# A minibinder against a Microlunatus KTSC domain-containing protein

Target sequence: MPRERDGLPAMRRVESSSIRAVGYDSEHARLVIDFAGGGRYVYYGVPPSAYRELLAAESIGRHVNSVIKPRYPSESLNS

Starting binder, 67 residues: PNLTRKEAEELVEKGLEKAKGAKRPKEFHDIMERYIMELRRKLGLSDEDVKLLREVMPTQLIKKFNQ

Backbone model:
């Protein structure tokens, strides 16, 4: 899987007003989210099933806010 | 050696001592990855064993940082 920076996964654009792109590192269970309002975050401990649910969600932005953010610890990559 | 899930959980729990001082998720993750690679070298773990350890470890990261 190609990497852009710091061993992070390749990003894929998504159709969302709040999210520009997502990337997933299945080897280390890390989900990377690039928010449209600015900021890129890594979510830790995200299993492959949670990533598949996110991609299948009717609203990816809503799913991030209601399922991903409350469940998985994260860190900003902007600093 | 081929680890059972229970054995993998026990090994990860032993490694928590190395990561107990971690203040942020990335620091915890990095310490545990080094520990897993040390186990691989010392115990001659297979790729399948390493994969199992990596499946078990995130549970502890979530417990530490997500209440």

The site on the target, a KTSC domain-containing protein from Microlunatus, brings together Glu27 to Arg30, Tyr44 and Gly45, and Pro70 to Glu75. The binder meets it with helix 2, helix 3 and the loop leading into helix 2. All structures and outcomes here are computed predictions, and none comes from an assay. Edits always refer to binder residues, and each mutant is built on and compared with the best design so far.

## Binder positions outside the contact surface

The mutant p.Lys18Ile/p.Lys63Glu ranks worse than the starting design. Neither Lys18 in helix 1 nor Lys63 in helix 3 has a steady contact with the target, yet the mutant cannot be placed with confidence. The contacts do not explain the result.

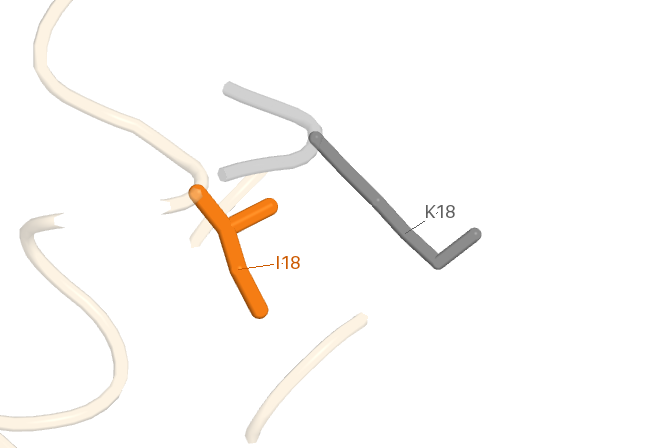
Close-up of p.Lys18Ile, with the old side chain gray and the new one orange; target residues, blue in other close-ups, are too distant to appear. Here and below, any dashes link polar atoms that lie close in one sampled model; the discussion ignores those that don't recur across predictions.

## Helix 3 and the surface around target Pro73

With p.Pro58Ser/p.Asn66Ile, the modelled interface improves greatly, and both edits are carried forward. Binder Pro58 rests against target Gly45, whereas Ser58 only grazes Gly45 and Ala29. Binder Asn66 touches target Pro73 and hydrogen-bonds to the backbone of Pro70 and Arg71; Ile66 instead lies against Arg71, Tyr72 and Pro73. Binder Arg54 also gains a hydrogen bond to target His28. Broader nonpolar packing may help, as may removing a proline from helix 3, but their effects cannot be separated.

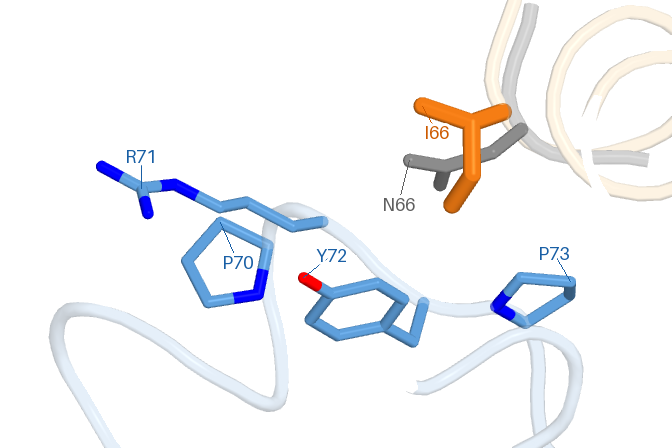
The p.Asn66Ile edit beside target Pro70, Arg71, Tyr72 and Pro73.

On its own, p.Phe65Met ranks far worse. Binder Phe65 in helix 3 sits against target Pro73, and the methionine version has no reliable pose. Aromatic rings pair well with proline rings, a fit that a flexible thioether probably cannot reproduce.

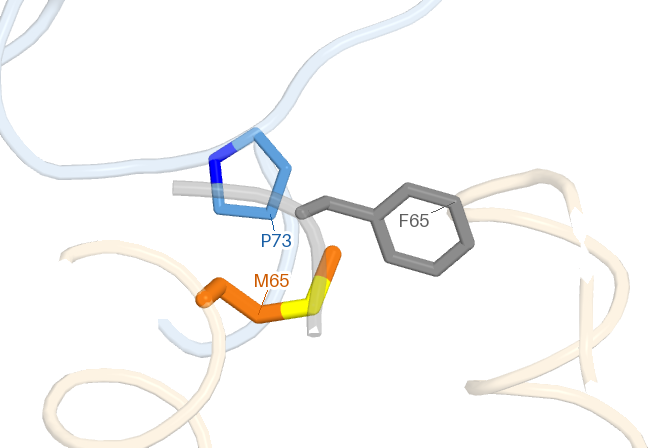
The p.Phe65Met edit next to target Pro73.

The pair p.Pro25His/p.Leu61Arg underperforms badly in silico. Binder Pro25 in helix 2 and Leu61 in helix 3 both touch target Tyr44 and Pro73. No convincing complex emerges after the edits, plausibly because larger, polar side chains suit this nonpolar patch poorly.

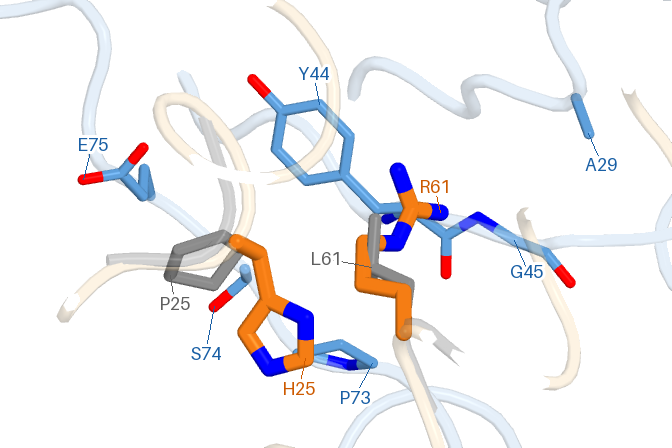
The p.Pro25His/p.Leu61Arg mutant laid onto the earlier pose, near target residues including Tyr44, Pro73 and Glu75.

For p.Arg24Lys/p.Leu61Ile, the ranking is far worse. Before the edits, binder Arg24 in the loop forms a salt bridge with target Glu75, and binder Leu61 covers target Tyr44 and Pro73. Afterwards the placement is uncertain. Charge and hydrophobicity are conserved, which suggests that shape matters at one or both positions.

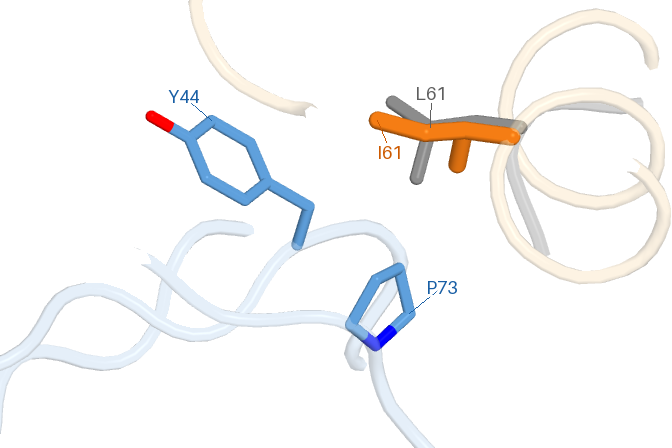
The p.Leu61Ile edit with target Tyr44 and Pro73.

The modelled interface deteriorates sharply with p.Ile62Ala. Binder Ile62 in helix 3 fits against target Gly45 and Tyr72, while the alanine mutant finds no dependable pose. Glycine leaves room for a partner's side chain, and a methyl group is probably too small to fill it.

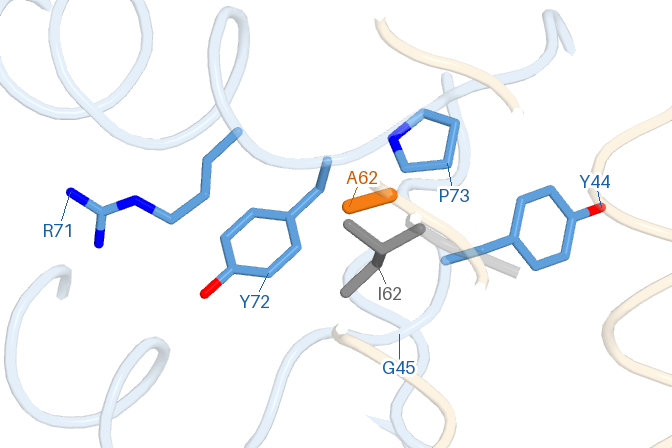
The p.Ile62Ala edit among target Tyr44, Gly45, Arg71, Tyr72 and Pro73.

## Contacts with target Glu75 and the neighbouring nonpolar patch

Alone, p.Arg24Lys ranks far worse. Binder Lys24 still touches target Glu75, but the salt bridge is gone. Positive charge therefore seems insufficient, and the reach and flat guanidinium group of arginine may be what engages the carboxylate. This edit could also account for the earlier double mutant, leaving the effect of binder Ile61 unknown.

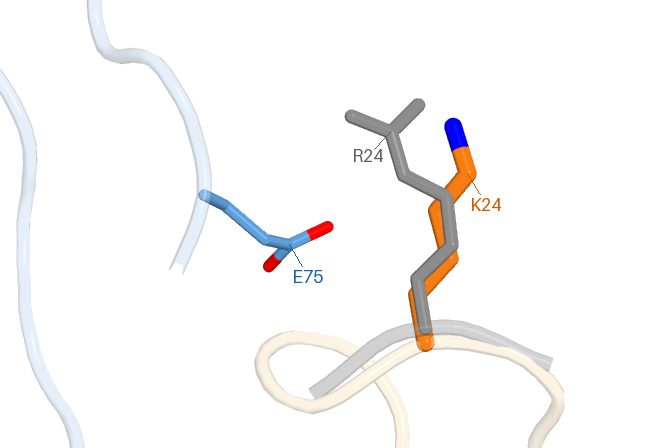
The p.Arg24Lys edit beside target Glu75.

The mutant p.Lys26Glu/p.Ile66Val underperforms by a wide margin in silico. Binder Lys26 in helix 2 leans on target Tyr44 and shares a backbone hydrogen bond with Glu75, while binder Ile66 spans target Arg71 to Pro73. The mutant's pose is unresolved. A new acid may repel target Glu75, or valine may be too short to maintain the packing.

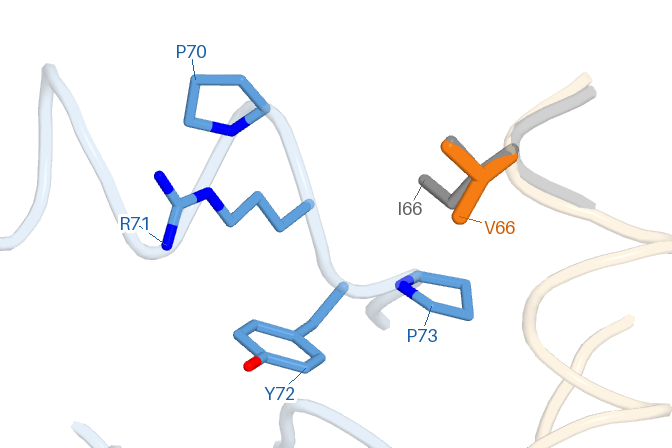
The p.Ile66Val edit laid onto the earlier pose, with target Pro70 to Pro73.

Combining p.Glu33Tyr/p.Ile66Phe makes the modelled interface deteriorate greatly. In helix 2, binder Tyr33 keeps the glutamate's contact with target His28 and adds a hydrogen bond to Glu27. Binder Phe66 reaches target Pro70, Arg71 and Pro73 but loses Tyr72. Elsewhere, binder Pro25 leaves target Pro73, and binder Arg54 loses its hydrogen bond to target His28. One or both bulky rings appear to gain local contacts at the expense of the wider fit.

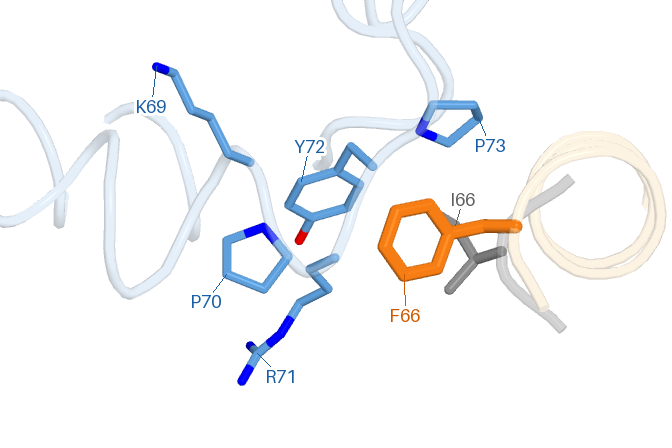
The p.Ile66Phe edit against target Lys69 to Pro73.

Next, p.Glu33Leu/p.Leu61Val ranks far worse. Binder Glu33 touches target His28, and binder Leu61 touches target Tyr44 and Pro73, but their replacements yield no trustworthy arrangement. Valine is shorter than leucine and less favourable in a helix, although the lost glutamate could matter as much.

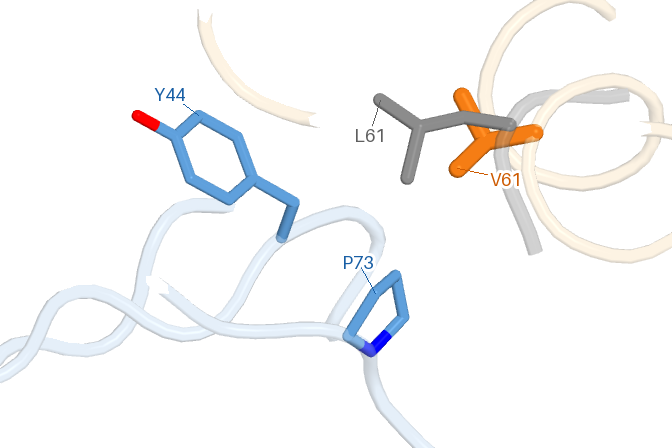
The p.Leu61Val edit overlaid on the earlier pose, with target Tyr44 and Pro73.

In silico, p.Ile62Met underperforms heavily. Isoleucine's contact with target Gly45 and Tyr72 gives way to an ill-defined complex. Taken with the alanine result, this suggests that the position needs compact, branched bulk as well as nonpolar character.

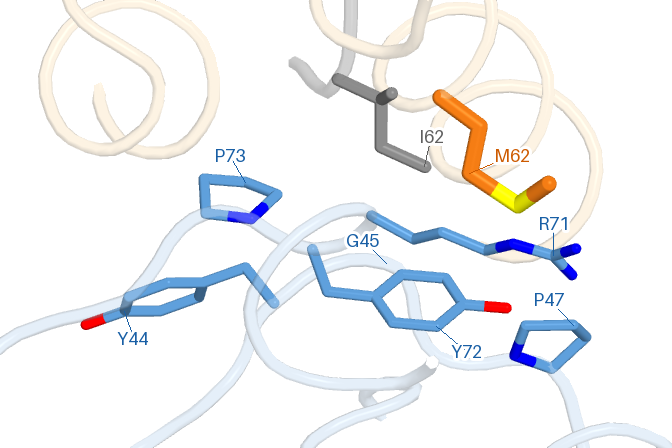
The p.Ile62Met edit near target residues including Gly45, Pro47 and Tyr72.

With p.Ile66Lys, the ranking is essentially unchanged, and the best design so far keeps isoleucine. Binder Lys66 retains the contacts with target Arg71, Tyr72 and Pro73, adds Pro70, and hydrogen-bonds to the backbone of Lys69. Its long aliphatic stem probably stands in for isoleucine, while the added contacts bring no evident net gain.

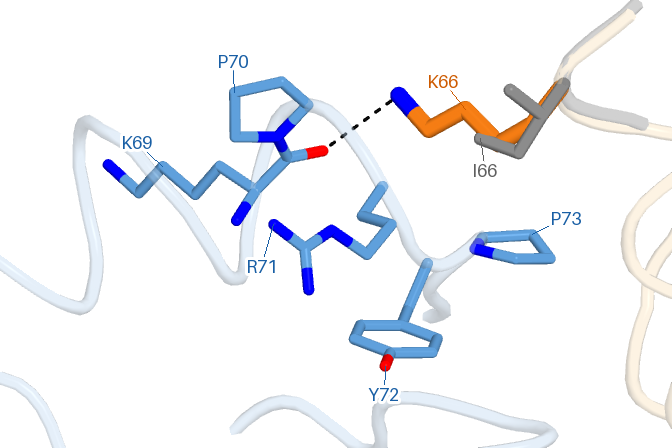
The p.Ile66Lys edit alongside target Lys69 to Pro73.

## The target edge from Glu27 to Arg30

The edit p.Arg54Lys ranks worse. Binder Arg54 in helix 3 forms a salt bridge with target Glu27 and a hydrogen bond with His28. Lysine offers only a hydrogen bond to the Glu27 backbone, and binder Glu33 loses contact with target His28. Arginine's broader head seems better able to engage both neighbours together.

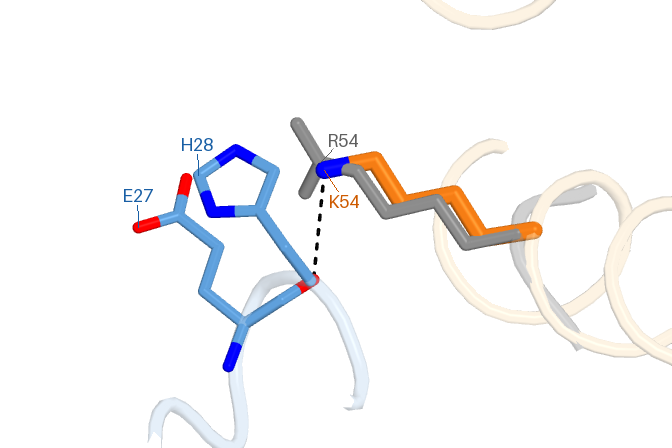
The p.Arg54Lys edit with target Glu27 and His28.

The mutant p.His29Phe outperforms the best design so far in silico and is carried forward. Binder His29 in helix 2 lies against target Arg30 and Tyr44; phenylalanine keeps both and also reaches His28. A larger, less polar ring probably fills the space between these side chains more fully.

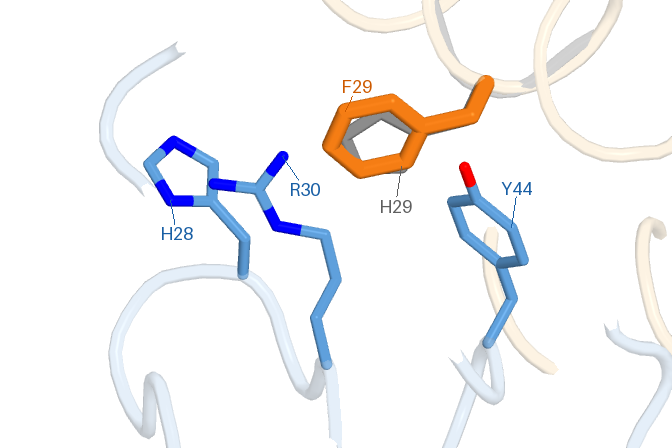
The p.His29Phe edit among target His28, Arg30 and Tyr44.

## The binder loop and helices across the site

Under p.Arg24Tyr/p.Phe65Leu, the modelled interface deteriorates severely. The binder can no longer be positioned reliably. Tyrosine cannot replace the salt bridge to target Glu75, and leucine has no ring to lay against target Pro73, so either loss may contribute.

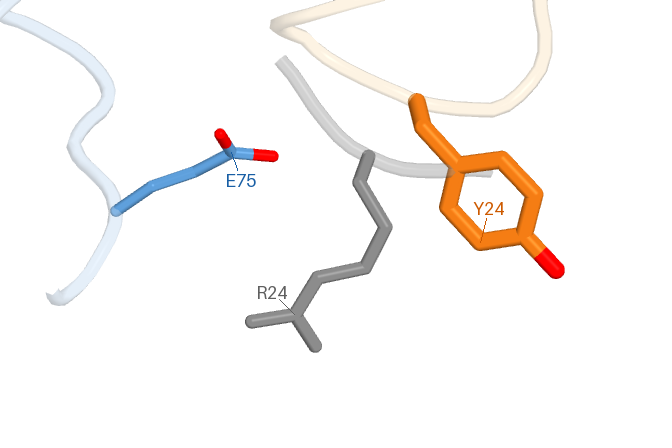
The p.Arg24Tyr edit near target Glu75.

The pair p.Glu33Ala/p.Phe65Tyr ranks far worse. The pose shifts: binder Ala33 touches target Glu27 as well as His28, while binder Tyr65 leaves target Pro73 and has no steady partner. Binder Phe29 gains target Gly45, but binder Arg24 and Lys26 stop packing against target Glu75. Lys26 also loses its backbone hydrogen bond there, now meeting target Tyr44 and approaching the like-charged Arg30. These disruptions probably outweigh the gains, though neither edit is isolated.

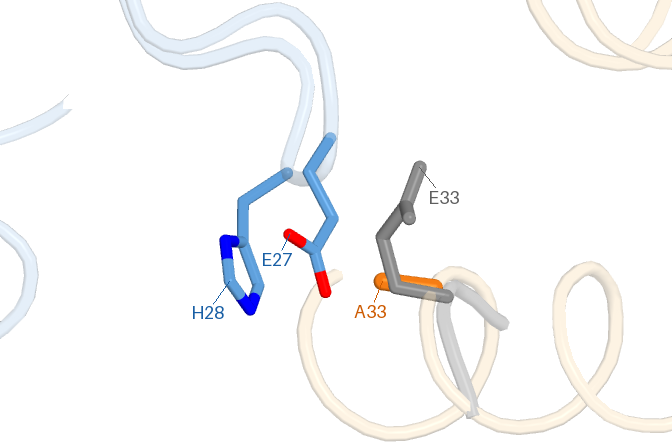
The p.Glu33Ala edit with target Glu27 and His28, the old binder laid onto the new pose.

The mutant p.Arg24Gln/p.Leu61Gln strongly underperforms in silico. No credible pose remains. The first glutamine removes the charge that pairs with target Glu75, and the second would put a polar amide where leucine meets target Tyr44 and Pro73. Either could be costly.

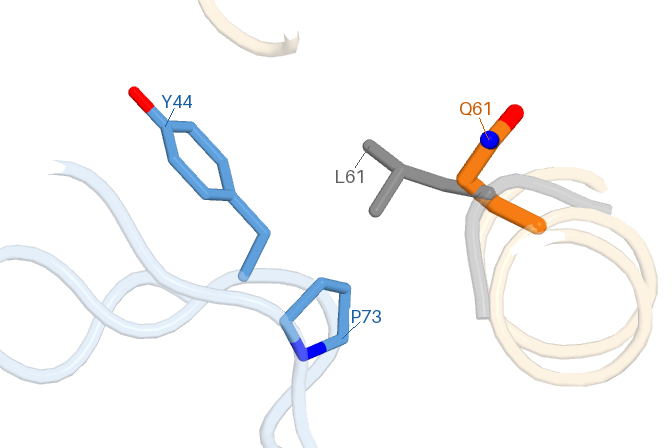
The p.Leu61Gln edit laid onto the earlier pose, beside target Tyr44 and Pro73.

With p.Arg24Asp, the design ranks far worse. A short acid replaces the salt-bridge partner of target Glu75, and the binder's placement becomes doubtful. Lost reach and charge repulsion are both likely causes.

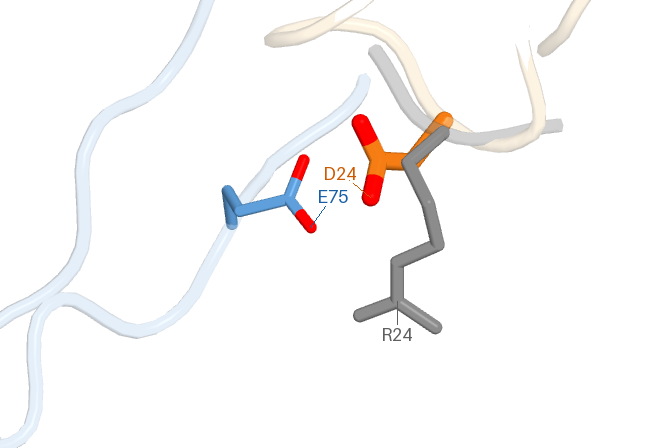
The p.Arg24Asp edit overlaid on the earlier pose, with target Glu75.

## The whole interface

The best design overall carries p.His29Phe/p.Pro58Ser/p.Asn66Ile. It ranks far better than the start, and its interface is predicted with confidence.

Final sequence: PNLTRKEAEELVEKGLEKAKGAKRPKEFFDIMERYIMELRRKLGLSDEDVKLLREVMSTQLIKKFIQ

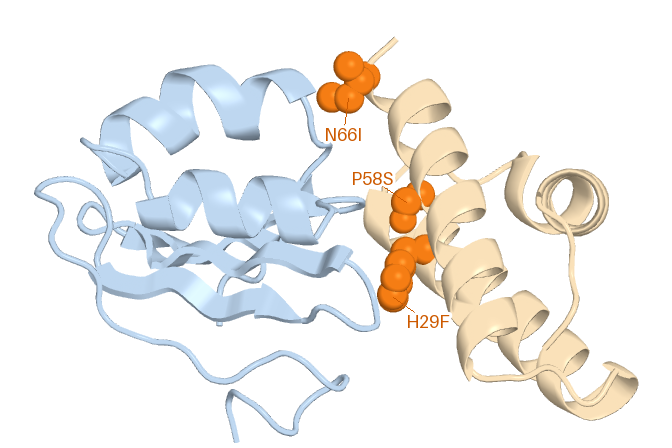
The final complex, with the target pale blue, the binder pale orange and side chains that differ from the start as orange spheres.

The predictions favor a closely fitted nonpolar centre. Binder Pro25 and Leu61 cover target Tyr44 and Pro73, although both are varied only alongside other edits. Single edits support a branched isoleucine at binder position 62 against target Gly45 and Tyr72, a phenyl ring at 65 against Pro73, and another at 29 among His28, Arg30 and Tyr44. Binder position 66 accepts isoleucine or lysine, both of which lie along target Arg71 to Pro73. Binder Ser58 arrives together with Ile66, so its own value is unknown.

Around this centre, the predictions favor arginine at binder positions 24 and 54, paired with target Glu75 and Glu27 respectively. Binder Lys26 and Glu33 add contacts with target Glu75 and His28, in that order. The predictions argue against replacing either arginine even with lysine, shrinking Ile62, or substituting methionine at 62 or 65. Less directly, they also discourage polar side chains at binder positions 25 and 61 and bulky rings placed together at 33 and 66.